# Substitutions in a minibinder against a RelE/ParE family toxin

The target was a type II toxin-antitoxin system RelE/ParE family toxin from Hyphomicrobiales.

Target sequence: MLFRVRIDPAALRQIDQFATYLRSYSEVFAAEQTERLDRILRLNLGEAPRTWGFFPLIGAPYRAYLFRVGRRTQYWIVYTVDEGTRTVDILSFWNADPESFEL

Starting binder sequence: MDEEKEDELELYEEREDQFNEWRKWFKFIINNPKFVKKQAKKYNERMGTDLSPEEFRAFLIERFAKTLEDMKEELEEIKRRLNQ

Folding the sequences together gives this model.
């Protein structure tokens, strides 16, 4: 049974910024990555949200998925899971450069 | 059935990318004590703890290692399903 996936407004803004950036270079690529992101959020995380480990820098209850774009660009999808309500809350969508990342 | 295998292959590739990126983070943590010290301070403030940087580093290494082992086991399970 699928979990309900909700996206926090801050994460939505970050995803919108991401999509806008990609469209400035290629609308086809942007559409492909947006569809892949939607599939990950709705089907991958909605079906098995506890498959991914806890976000190591903060720990429980925050989990993370690394969304890769091309060869060098990646983003953390940080989320929480509530078993009681069967809900996944997507909290942020951040550029995942380890050298510039800060809590 | 062929569509299900294509979905499983996509899942495997995504999970393999996850494993590789988490390994890169693990290597970064091991090699960057200044970053770890900074994160230990933030962790202590958030959690109300008083871990030393060395204790926090050991905590991170254990957590990363556990996550990487779990990912590796999942990759092998998916691979077995793909070979059926």
């Amino acid at each position: 049974m699928l979990f309900r996936v909700r996206i926090d407004p801050a994460a939505l803004r970050q995803i919108d910024q991401f999509a806008t950036y990609l469209r400035s270079y290629s609308e086809v690529f942007a559409a492909e990555q947006t569809e892949r992101l939607d599939r990950i959020l709705r089907l991958n995380l909605g079906e098995a949200p506890r498959t991914w480990g806890f976000f190591p820098l903060i720990g429980a209850p925050y989990r993370a998925y690394l969304f890769r774009v091309g060869r060098r660009t990646q983003y953390w999808i940080v989320y929480t899971v509530d078993e009681g309500t069967r809900t996944v809350d997507i909290l942020s969508f951040w550029n995942a450069d380890p050298e510039s990342f800060e809590l | 059935m062929d569509e299900e295998k294509e979905d499983e292959l996509e899942l495997y590739e995504e999970r393999e990318d996850q494993f590789n990126e988490w390994r890169k983070w693990f290597k970064f943590i091991i090699n960057n004590p200044k970053f770890v010290k900074k994160q230990a301070k933030k962790y202590n403030e958030r959690m109300g703890t008083d871990l030393s940087p060395e204790e926090f580093r050991a905590f991170l290494i254990e957590r990363f290692a556990k996550t990487l082992e779990d990912m590796k086991e999942e990759l092998e399970e998916i691979k077995r399903r793909l070979n059926q």

All structures and binding outcomes here are model predictions, not experimental measurements.

## Trial 1

Glu21→Asn and Trp25→Met, in the binder's first helix, ranked lower than the starting design. They removed a negative charge and replaced a large aromatic ring with a flexible chain. Neither design could be placed on the target with confidence, so contacts could not explain the difference.

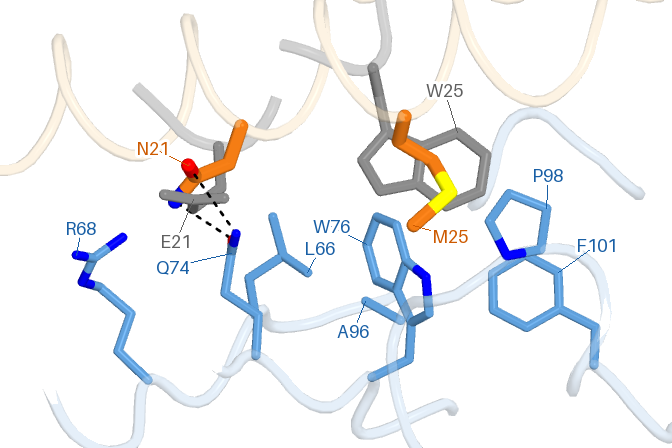
Trp25→Met and Glu21→Asn with target Leu66, Trp76, Ala96 and Phe101, showing old side chains in gray, new ones in orange and target residues in blue. Dashes in these pictures mark polar contacts in a single prediction; the text follows the consensus of the predictions, so the two can differ.

## Trial 2

Glu14→Met with Asp17→Lys also ranked lower than the start. The first helix lost acidic side chains in favor of a hydrophobic one and a basic one, but the binder's position remained too uncertain to interpret.

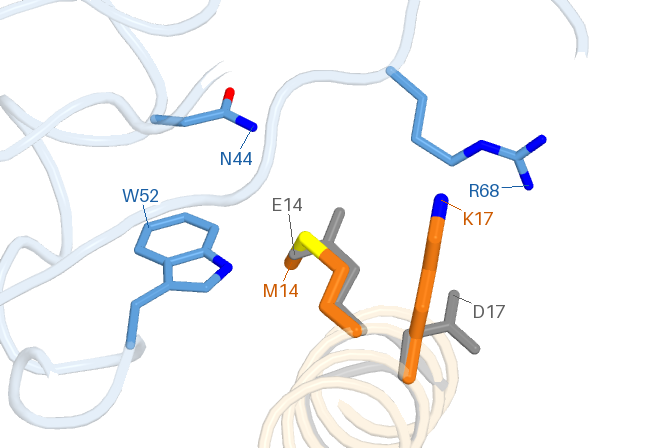
Glu14→Met and Asp17→Lys with target Asn44, Trp52 and Arg68, the old binder overlaid on the new pose.

## Trial 3

Gln18→His and Phe28→Leu gave a lower rank. One put a ring in place of an amide on the first helix, and the other removed a ring farther along it. Again, no dependable interface emerged.

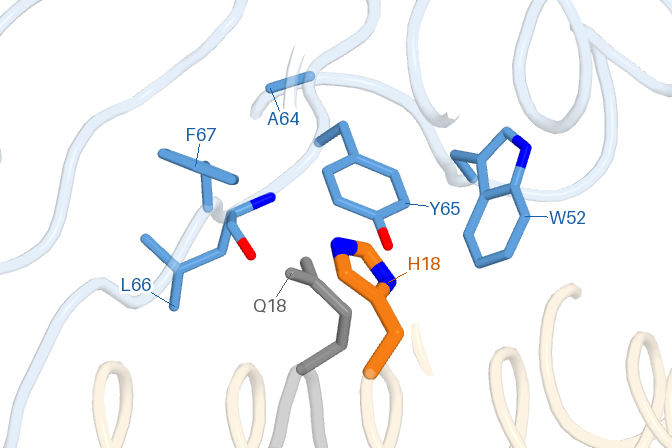
Gln18→His with target Trp52, Ala64, Tyr65 and Leu66.

## Trial 4

With Glu10→Gln in the first helix and Tyr43→Met in the second, the binder ranked lower. It gave up a charge and an aromatic ring without settling into a reliable pose, leaving the cause unknown.

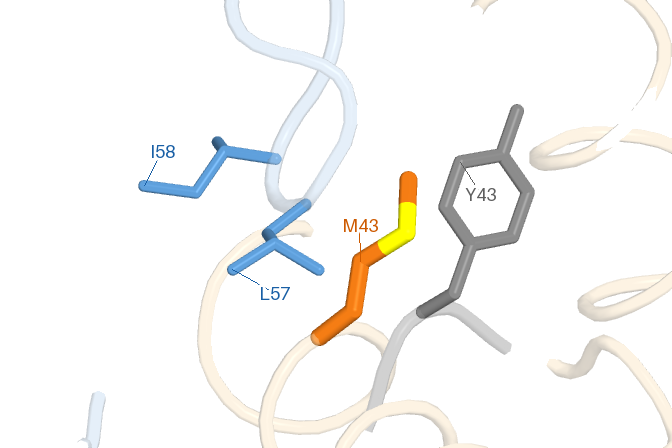
Tyr43→Met with target Leu57 and Ile58.

## Trial 5

Trp22→Lys and Lys38→Arg ranked lower too. The first traded a broad hydrophobic surface for a charge, while the second conserved a charge on the second helix. The docking stayed uncertain, and the starting design remained the running best.

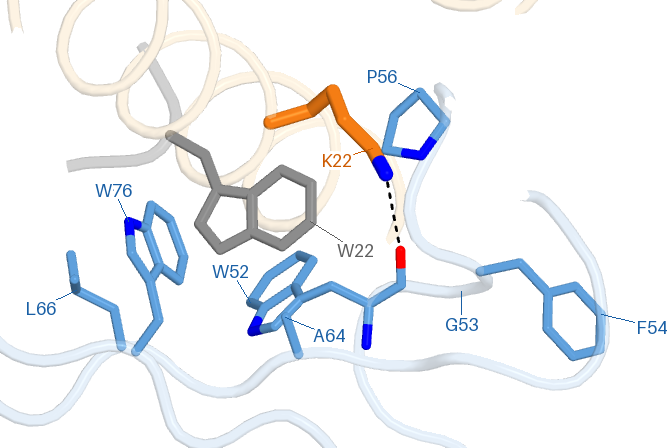
Trp22→Lys with target Trp52, Pro56, Leu66 and Trp76.

## Trial 6

Arg15→His and Phe35→Trp ranked far higher, and the binder now took up a credible position on the target. His15, in the first helix, packed against target Trp52. Trp35, in the second, only grazed target Leu57, Pro98 and Phe101.

A compact histidine ring may have suited the flat face of Trp52, and the larger tryptophan may have helped seat the second helix. Since the substitutions came together, neither could claim the gain alone. Both were carried forward in the new running best.

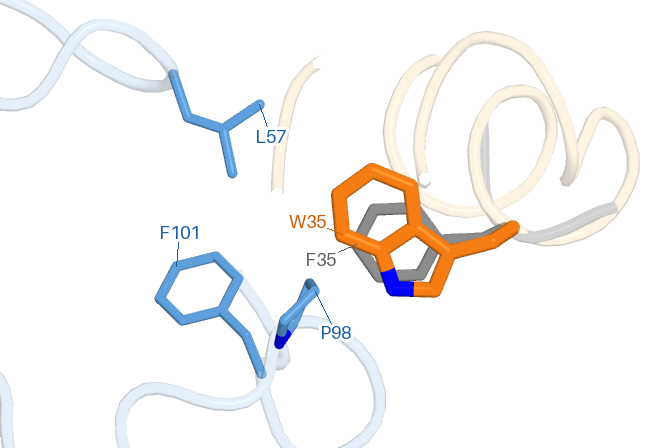
Phe35→Trp with target Leu57, Pro98 and Phe101, the old binder overlaid on the new pose.

## Trial 7

Tyr43→Leu and Met47→Phe, both in the second helix, ranked far lower than the running best. Tyr43 had lightly touched target Leu57 and Leu103, and Met47 had brushed target Ile58. After the substitutions, the binder no longer had a reliable pose.

Such faint contacts hardly explained so large a loss. The original side chains may have helped hold the binder's own helices in a suitable arrangement.

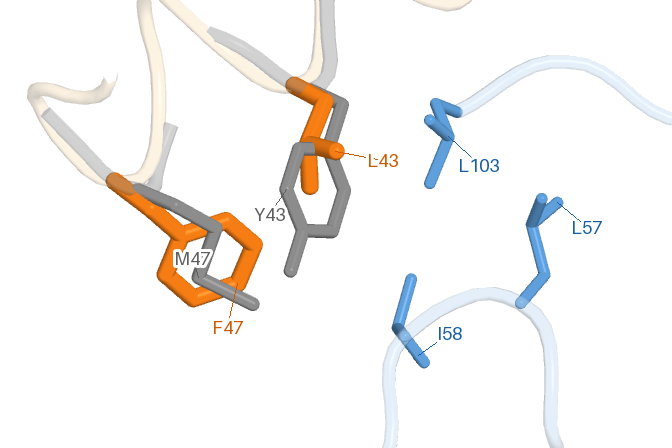
Met47→Phe and Tyr43→Leu with target Leu57, Ile58 and Leu103, the variant overlaid on the earlier design's pose.

## Trial 8

Glu14→Asp with Lys42→Tyr ranked far lower. Binder Glu14 had packed on target Trp52 and Tyr65 and hydrogen-bonded to Tyr65. Aspartate, one carbon shorter, kept only the Trp52 contact. On the second helix, Tyr42 still lay against target Leu103 but could not replace the lysine's salt bridge to target Glu102.

Packing thus partly survived while polar links disappeared on both helices. This suggested that reach mattered at position 14, charge at position 42, or both.

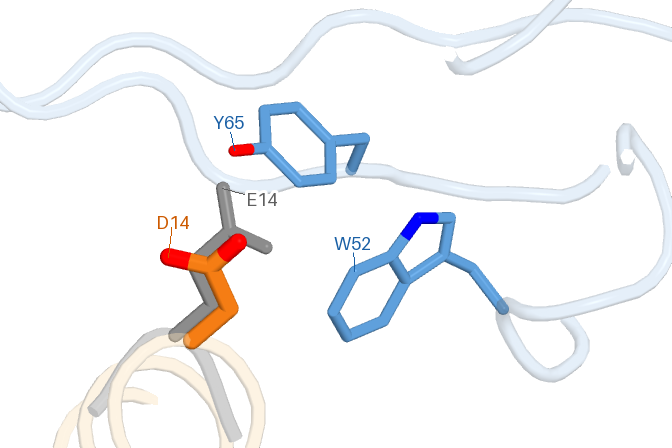
Glu14→Asp with target Trp52 and Tyr65.

## Trial 9

A lower rank followed Glu21→Asp and Trp35→Phe. Binder Glu21 had lain across target Leu66, Trp76 and Ala96 and hydrogen-bonded to target Gln74. Asp21 kept only Leu66 from this set. It formed a salt bridge with target Arg68, but binder Asp17 lost its own, so the bridge merely changed hands.

Phe35 actually packed more closely on target Leu57, Pro98 and Phe101 than the tryptophan had. Poorer coverage by the short aspartate was therefore a plausible cause, though it was not tested alone.

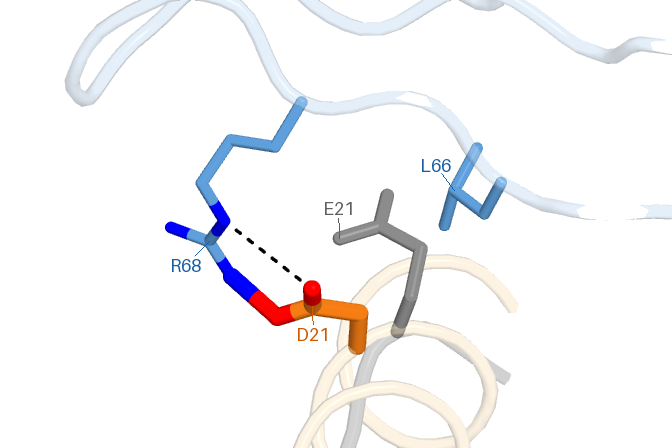
Glu21→Asp with target Leu66 and Arg68, the old binder overlaid on the new pose.

## Trial 10

Lys24→Gln and Trp25→Met ranked far lower, and the binder's placement became uncertain. Lys24 had only skimmed target Asp97 and Pro98. Trp25 had been much more engaged, packing on target Phe55, Pro98 and Phe101 and hydrogen-bonding to the backbone of target Ala96.

Methionine is hydrophobic but has neither tryptophan's broad ring nor its NH donor. That probably mattered, although removing a positive charge near Asp97 could also have contributed.

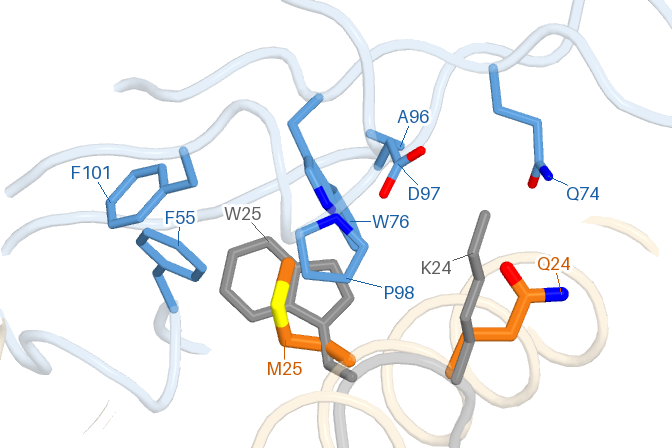
Trp25→Met and Lys24→Gln with target Phe55, Ala96, Asp97, Pro98 and Phe101, the variant overlaid on the earlier design's pose.

## Trial 11

Leu11→Gln together with Trp25→Tyr ranked far lower. Neither side chain at binder position 11 made lasting contact with the target. Tyr25 kept a hydrogen bond to the backbone of target Ala96, added one to target Trp76 and packed on both, but it left the Phe55, Pro98 and Phe101 patch. Binder Glu14 also lost its packing on target Trp52 and its bond to Tyr65.

An aromatic ring with a donor was apparently not enough. Taken with the methionine variants, this suggested that tryptophan's size and shape suited the site.

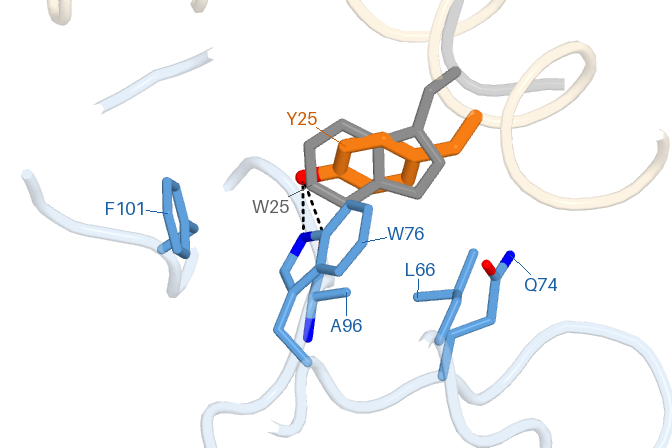
Trp25→Tyr with target Trp76, Ala96 and Phe101, the old binder overlaid on the new pose.

## Trial 12

Glu21→Met and Gln39→Asn ranked higher. Met21 gave up the glutamate's hydrogen bond to target Gln74 and instead packed on that residue, along with target Leu66, Trp76 and Ala96. A long, uncharged chain plausibly suited this largely hydrophobic surface, where a carboxylate would pay to shed its water.

On the second helix, Gln39 had barely reached target Phe101, Glu102 and Leu103, whereas Asn39 hydrogen-bonded to the Leu103 backbone. Binder Trp35 also settled against Phe101. Either substitution could have driven the gain, and both were carried into the new running best.

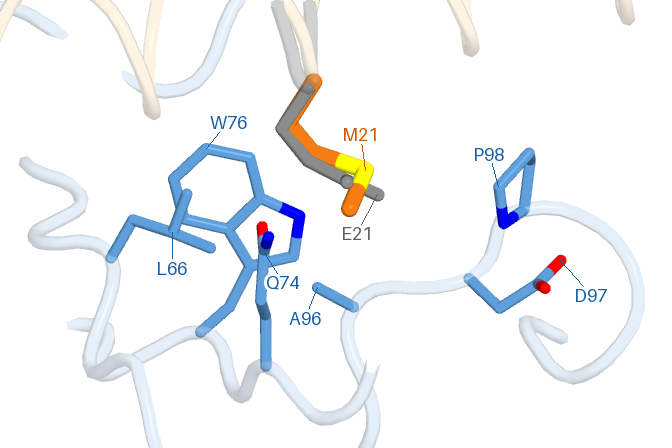
Glu21→Met with target Leu66, Gln74, Trp76 and Ala96.

## Trial 13

Glu14→Ala and Arg46→Lys ranked lower than this running best. Ala14 still touched target Trp52 but had no group to hydrogen-bond with target Tyr65. Lys46, in the second helix, packed on target Leu103, which the arginine had only brushed.

Binder His15 gained hydrogen bonds to target Thr51, while binder Met21 lost its packing on target Ala96. As with Asp14, the missing Tyr65 bond accompanied a drop, consistent with a need for a long polar side chain here.

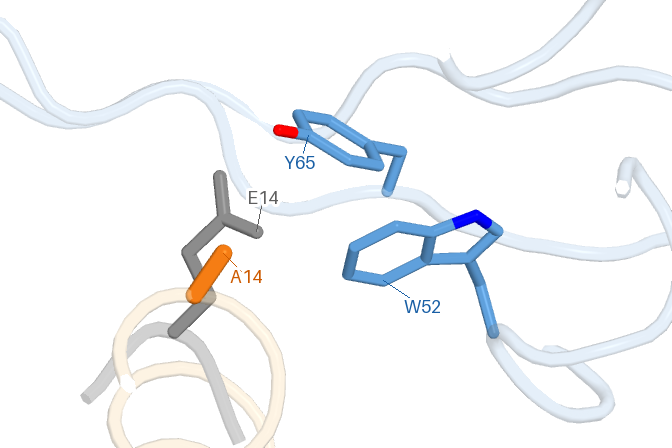
Glu14→Ala with target Trp52 and Tyr65.

## Trial 14

The binder ranked lower with Gln18→His and Met47→Phe. Gln18 had packed on target Trp52, Leu66 and Trp76 and hydrogen-bonded to the backbone of target Ala64. His18 exchanged Trp76 for Tyr65 and bonded to the Leu66 backbone instead. Phe47, like the methionine, scarcely met target Ile58.

Elsewhere, binder Trp25 lost target Trp94, Trp35 lost its packing on target Phe101, and Phe56 lost target Leu57. These scattered changes suggested a shifted fit that could have come from either substitution.

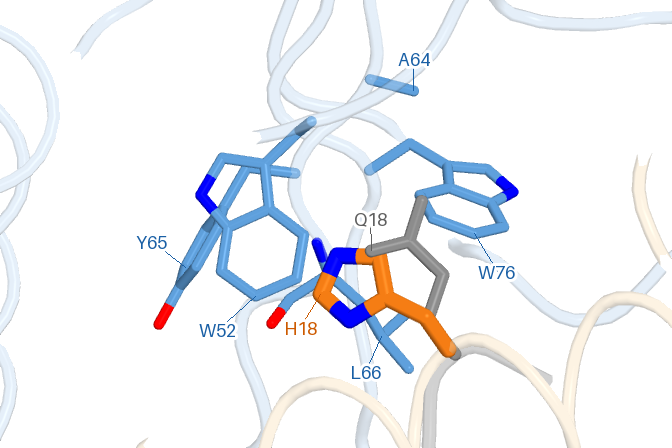
Gln18→His with target Trp52, Ala64, Tyr65, Leu66 and Trp76.

## Trial 15

Arg46→Lys paired with Met47→Phe ranked lower. Lys46 stayed at the fringe of target Leu103, and Phe47 now packed properly on target Ile58. Yet binder Gln18 lost target Trp76 and moved its backbone hydrogen bond from Ala64 to Leu66, and binder Asp17 stopped packing on target Arg68.

Better local packing may have come at the expense of the first helix's fit. Gln18 also shifted here without being substituted, so the similar shift in trial 14 need not have come from histidine.

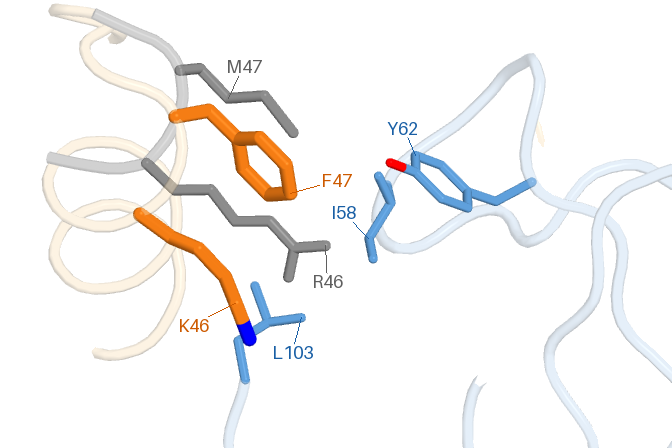
Met47→Phe and Arg46→Lys with target Ile58, Tyr62 and Leu103.

## Trial 16

Phe28→Val and Leu60→Tyr ranked far lower. Binder Phe28 had covered target Pro98 and Glu99, which lie in a helix, and the smaller valine reached only Pro98. In the binder's third helix, Tyr60 kept the leucine's contact with target Leu57 and added target Pro56.

Meanwhile, binder Glu14 and Gln18 lost their hydrogen bonds to target Tyr65 and Ala64. Valine covers less surface and favors helices poorly, while tyrosine may have crowded the target's loop. Either could have unsettled the fit.

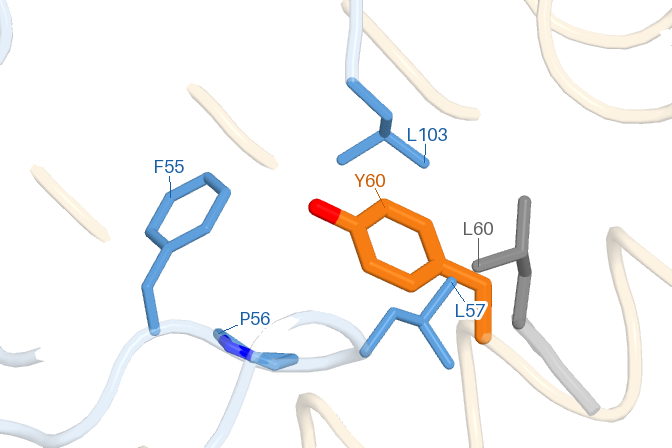
Leu60→Tyr with target Phe55, Pro56, Leu57 and Leu103.

## Trial 17

Phe59→Leu and Phe64→Tyr, both in the third helix, led to a lower rank. Leu59 lost the phenylalanine's faint touch on target Leu57, while Tyr64 packed on target Pro56 as before.

These small local differences did not clearly account for the result. Binder Gln18 again lost target Ala64 and Trp76, so changes in the third helix may have been transmitted to the first.

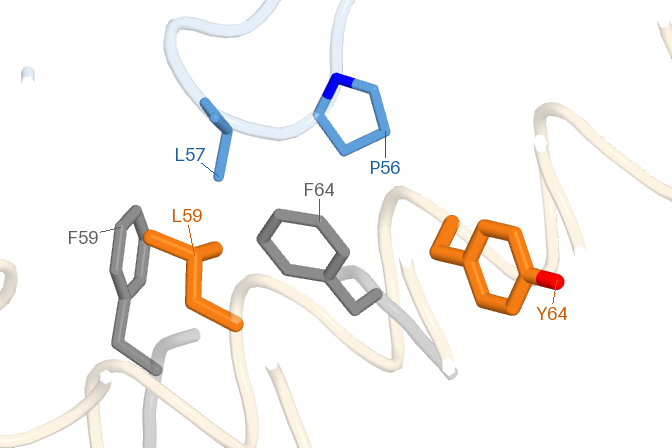
Phe64→Tyr and Phe59→Leu with target Pro56 and Leu57.

## Trial 18

Gln18→Asn with Phe56→Met ranked far lower. The shorter Asn18 kept target Trp52 but no longer packed on Leu66 or Trp76, and its backbone hydrogen bond moved from Ala64 to Leu66. In the third helix, Met56 failed to keep the phenylalanine's contact with target Leu57.

Binder Trp25 also lost target Phe55 and Trp94, although it gained Leu57. Like histidine, asparagine seemed unable to reproduce glutamine's flexible reach, but the loss of the Phe56 ring could have mattered as much.

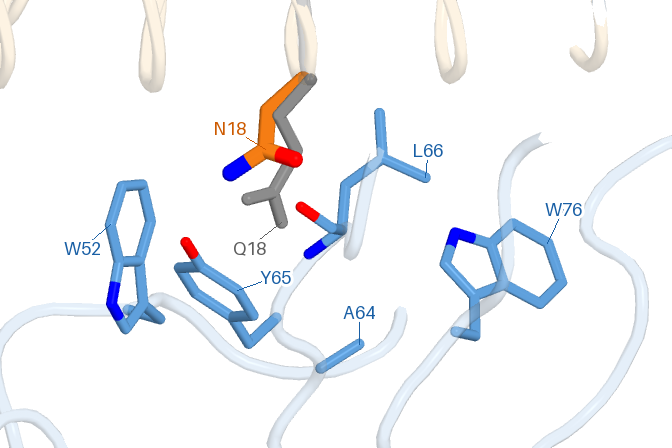
Gln18→Asn with target Trp52, Ala64, Leu66 and Trp76.

## Trial 19

Met21→Lys and Trp35→Phe ranked far lower, leaving no trustworthy pose. Met21 had covered target Leu66, Gln74, Trp76 and Ala96. Lysine has a similar reach but would bring a positive charge onto this mostly hydrophobic patch, near target Arg68.

In the running best, Trp35 packed on target Phe101 and hydrogen-bonded to the backbone at Pro98 and Phe101. A phenylalanine ring cannot donate such bonds, so both substitutions offered plausible reasons for the loss.

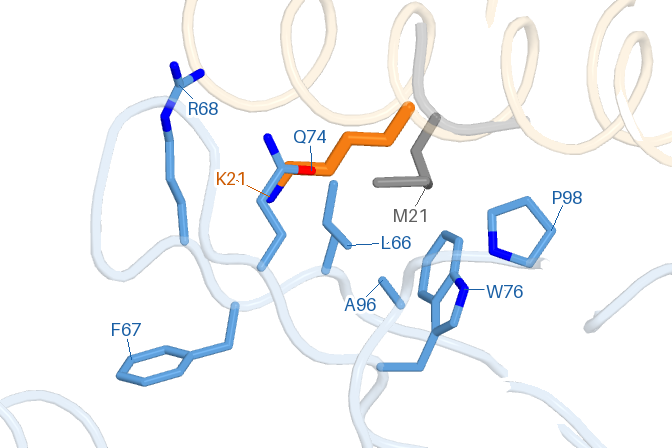
Met21→Lys with target Leu66, Arg68, Gln74, Trp76 and Ala96, the variant overlaid on the earlier design's pose.

## The overall best design

The design from trial 12 was the overall best, carrying Arg15→His, Glu21→Met, Phe35→Trp and Gln39→Asn. It ranked far higher than the start, and its interface was predicted with confidence.

Final binder sequence: MDEEKEDELELYEEHEDQFNMWRKWFKFIINNPKWVKKNAKKYNERMGTDLSPEEFRAFLIERFAKTLEDMKEELEEIKRRLNQ

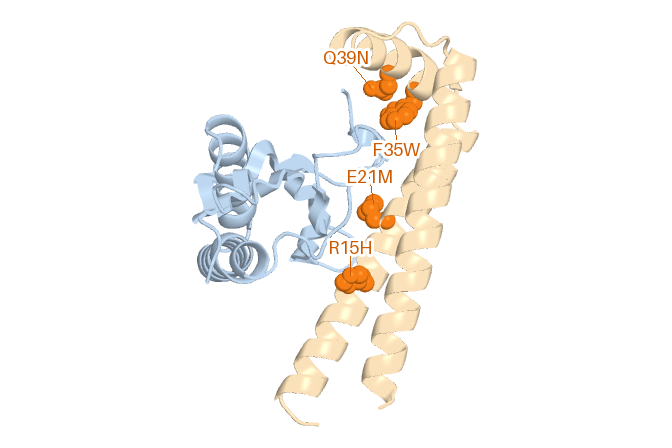
The final complex, with the target in pale blue, the binder in pale orange and side chains that differ from the start as orange spheres.

## What the predictions favored

Substitutions were always made in pairs, so preferences at single positions remained inferences.

The binder's first helix carried much of the interface. The predictions favored a long polar Glu14 reaching target Tyr65, His15 against target Trp52, an acidic Asp17 beside target Arg68, and Gln18 linking the target's Ala64 backbone with Trp76. Position 21 appeared to need a long, uncharged chain such as methionine over target Leu66 and Trp76. Large aromatics followed, with Trp22 on target Phe55, Pro56 and Trp76, Trp25 among target Phe55, Trp94, Pro98 and Phe101, and Phe28 over target Pro98 and Glu99.

Near the target's C-terminus, the best design paired binder Lys24 and Lys42 with target Asp97 and Glu102, and offered backbone hydrogen bonds from Trp35 and Asn39. Its third helix held the target's Pro56 to Ile58 loop through hydrophobic Phe56, Leu60 and Phe64, with Arg63 bonding to the backbone.

The predictions argued against shortening binder residues 14, 18 or 21, placing a charge at 21, shrinking the rings at 25, 28, 35 or 56, removing the charge at 42, and adding bulk at 47 or 60. A new local contact often came with a poorer fit elsewhere, so the favored side chains were those that let all three helices stay engaged together.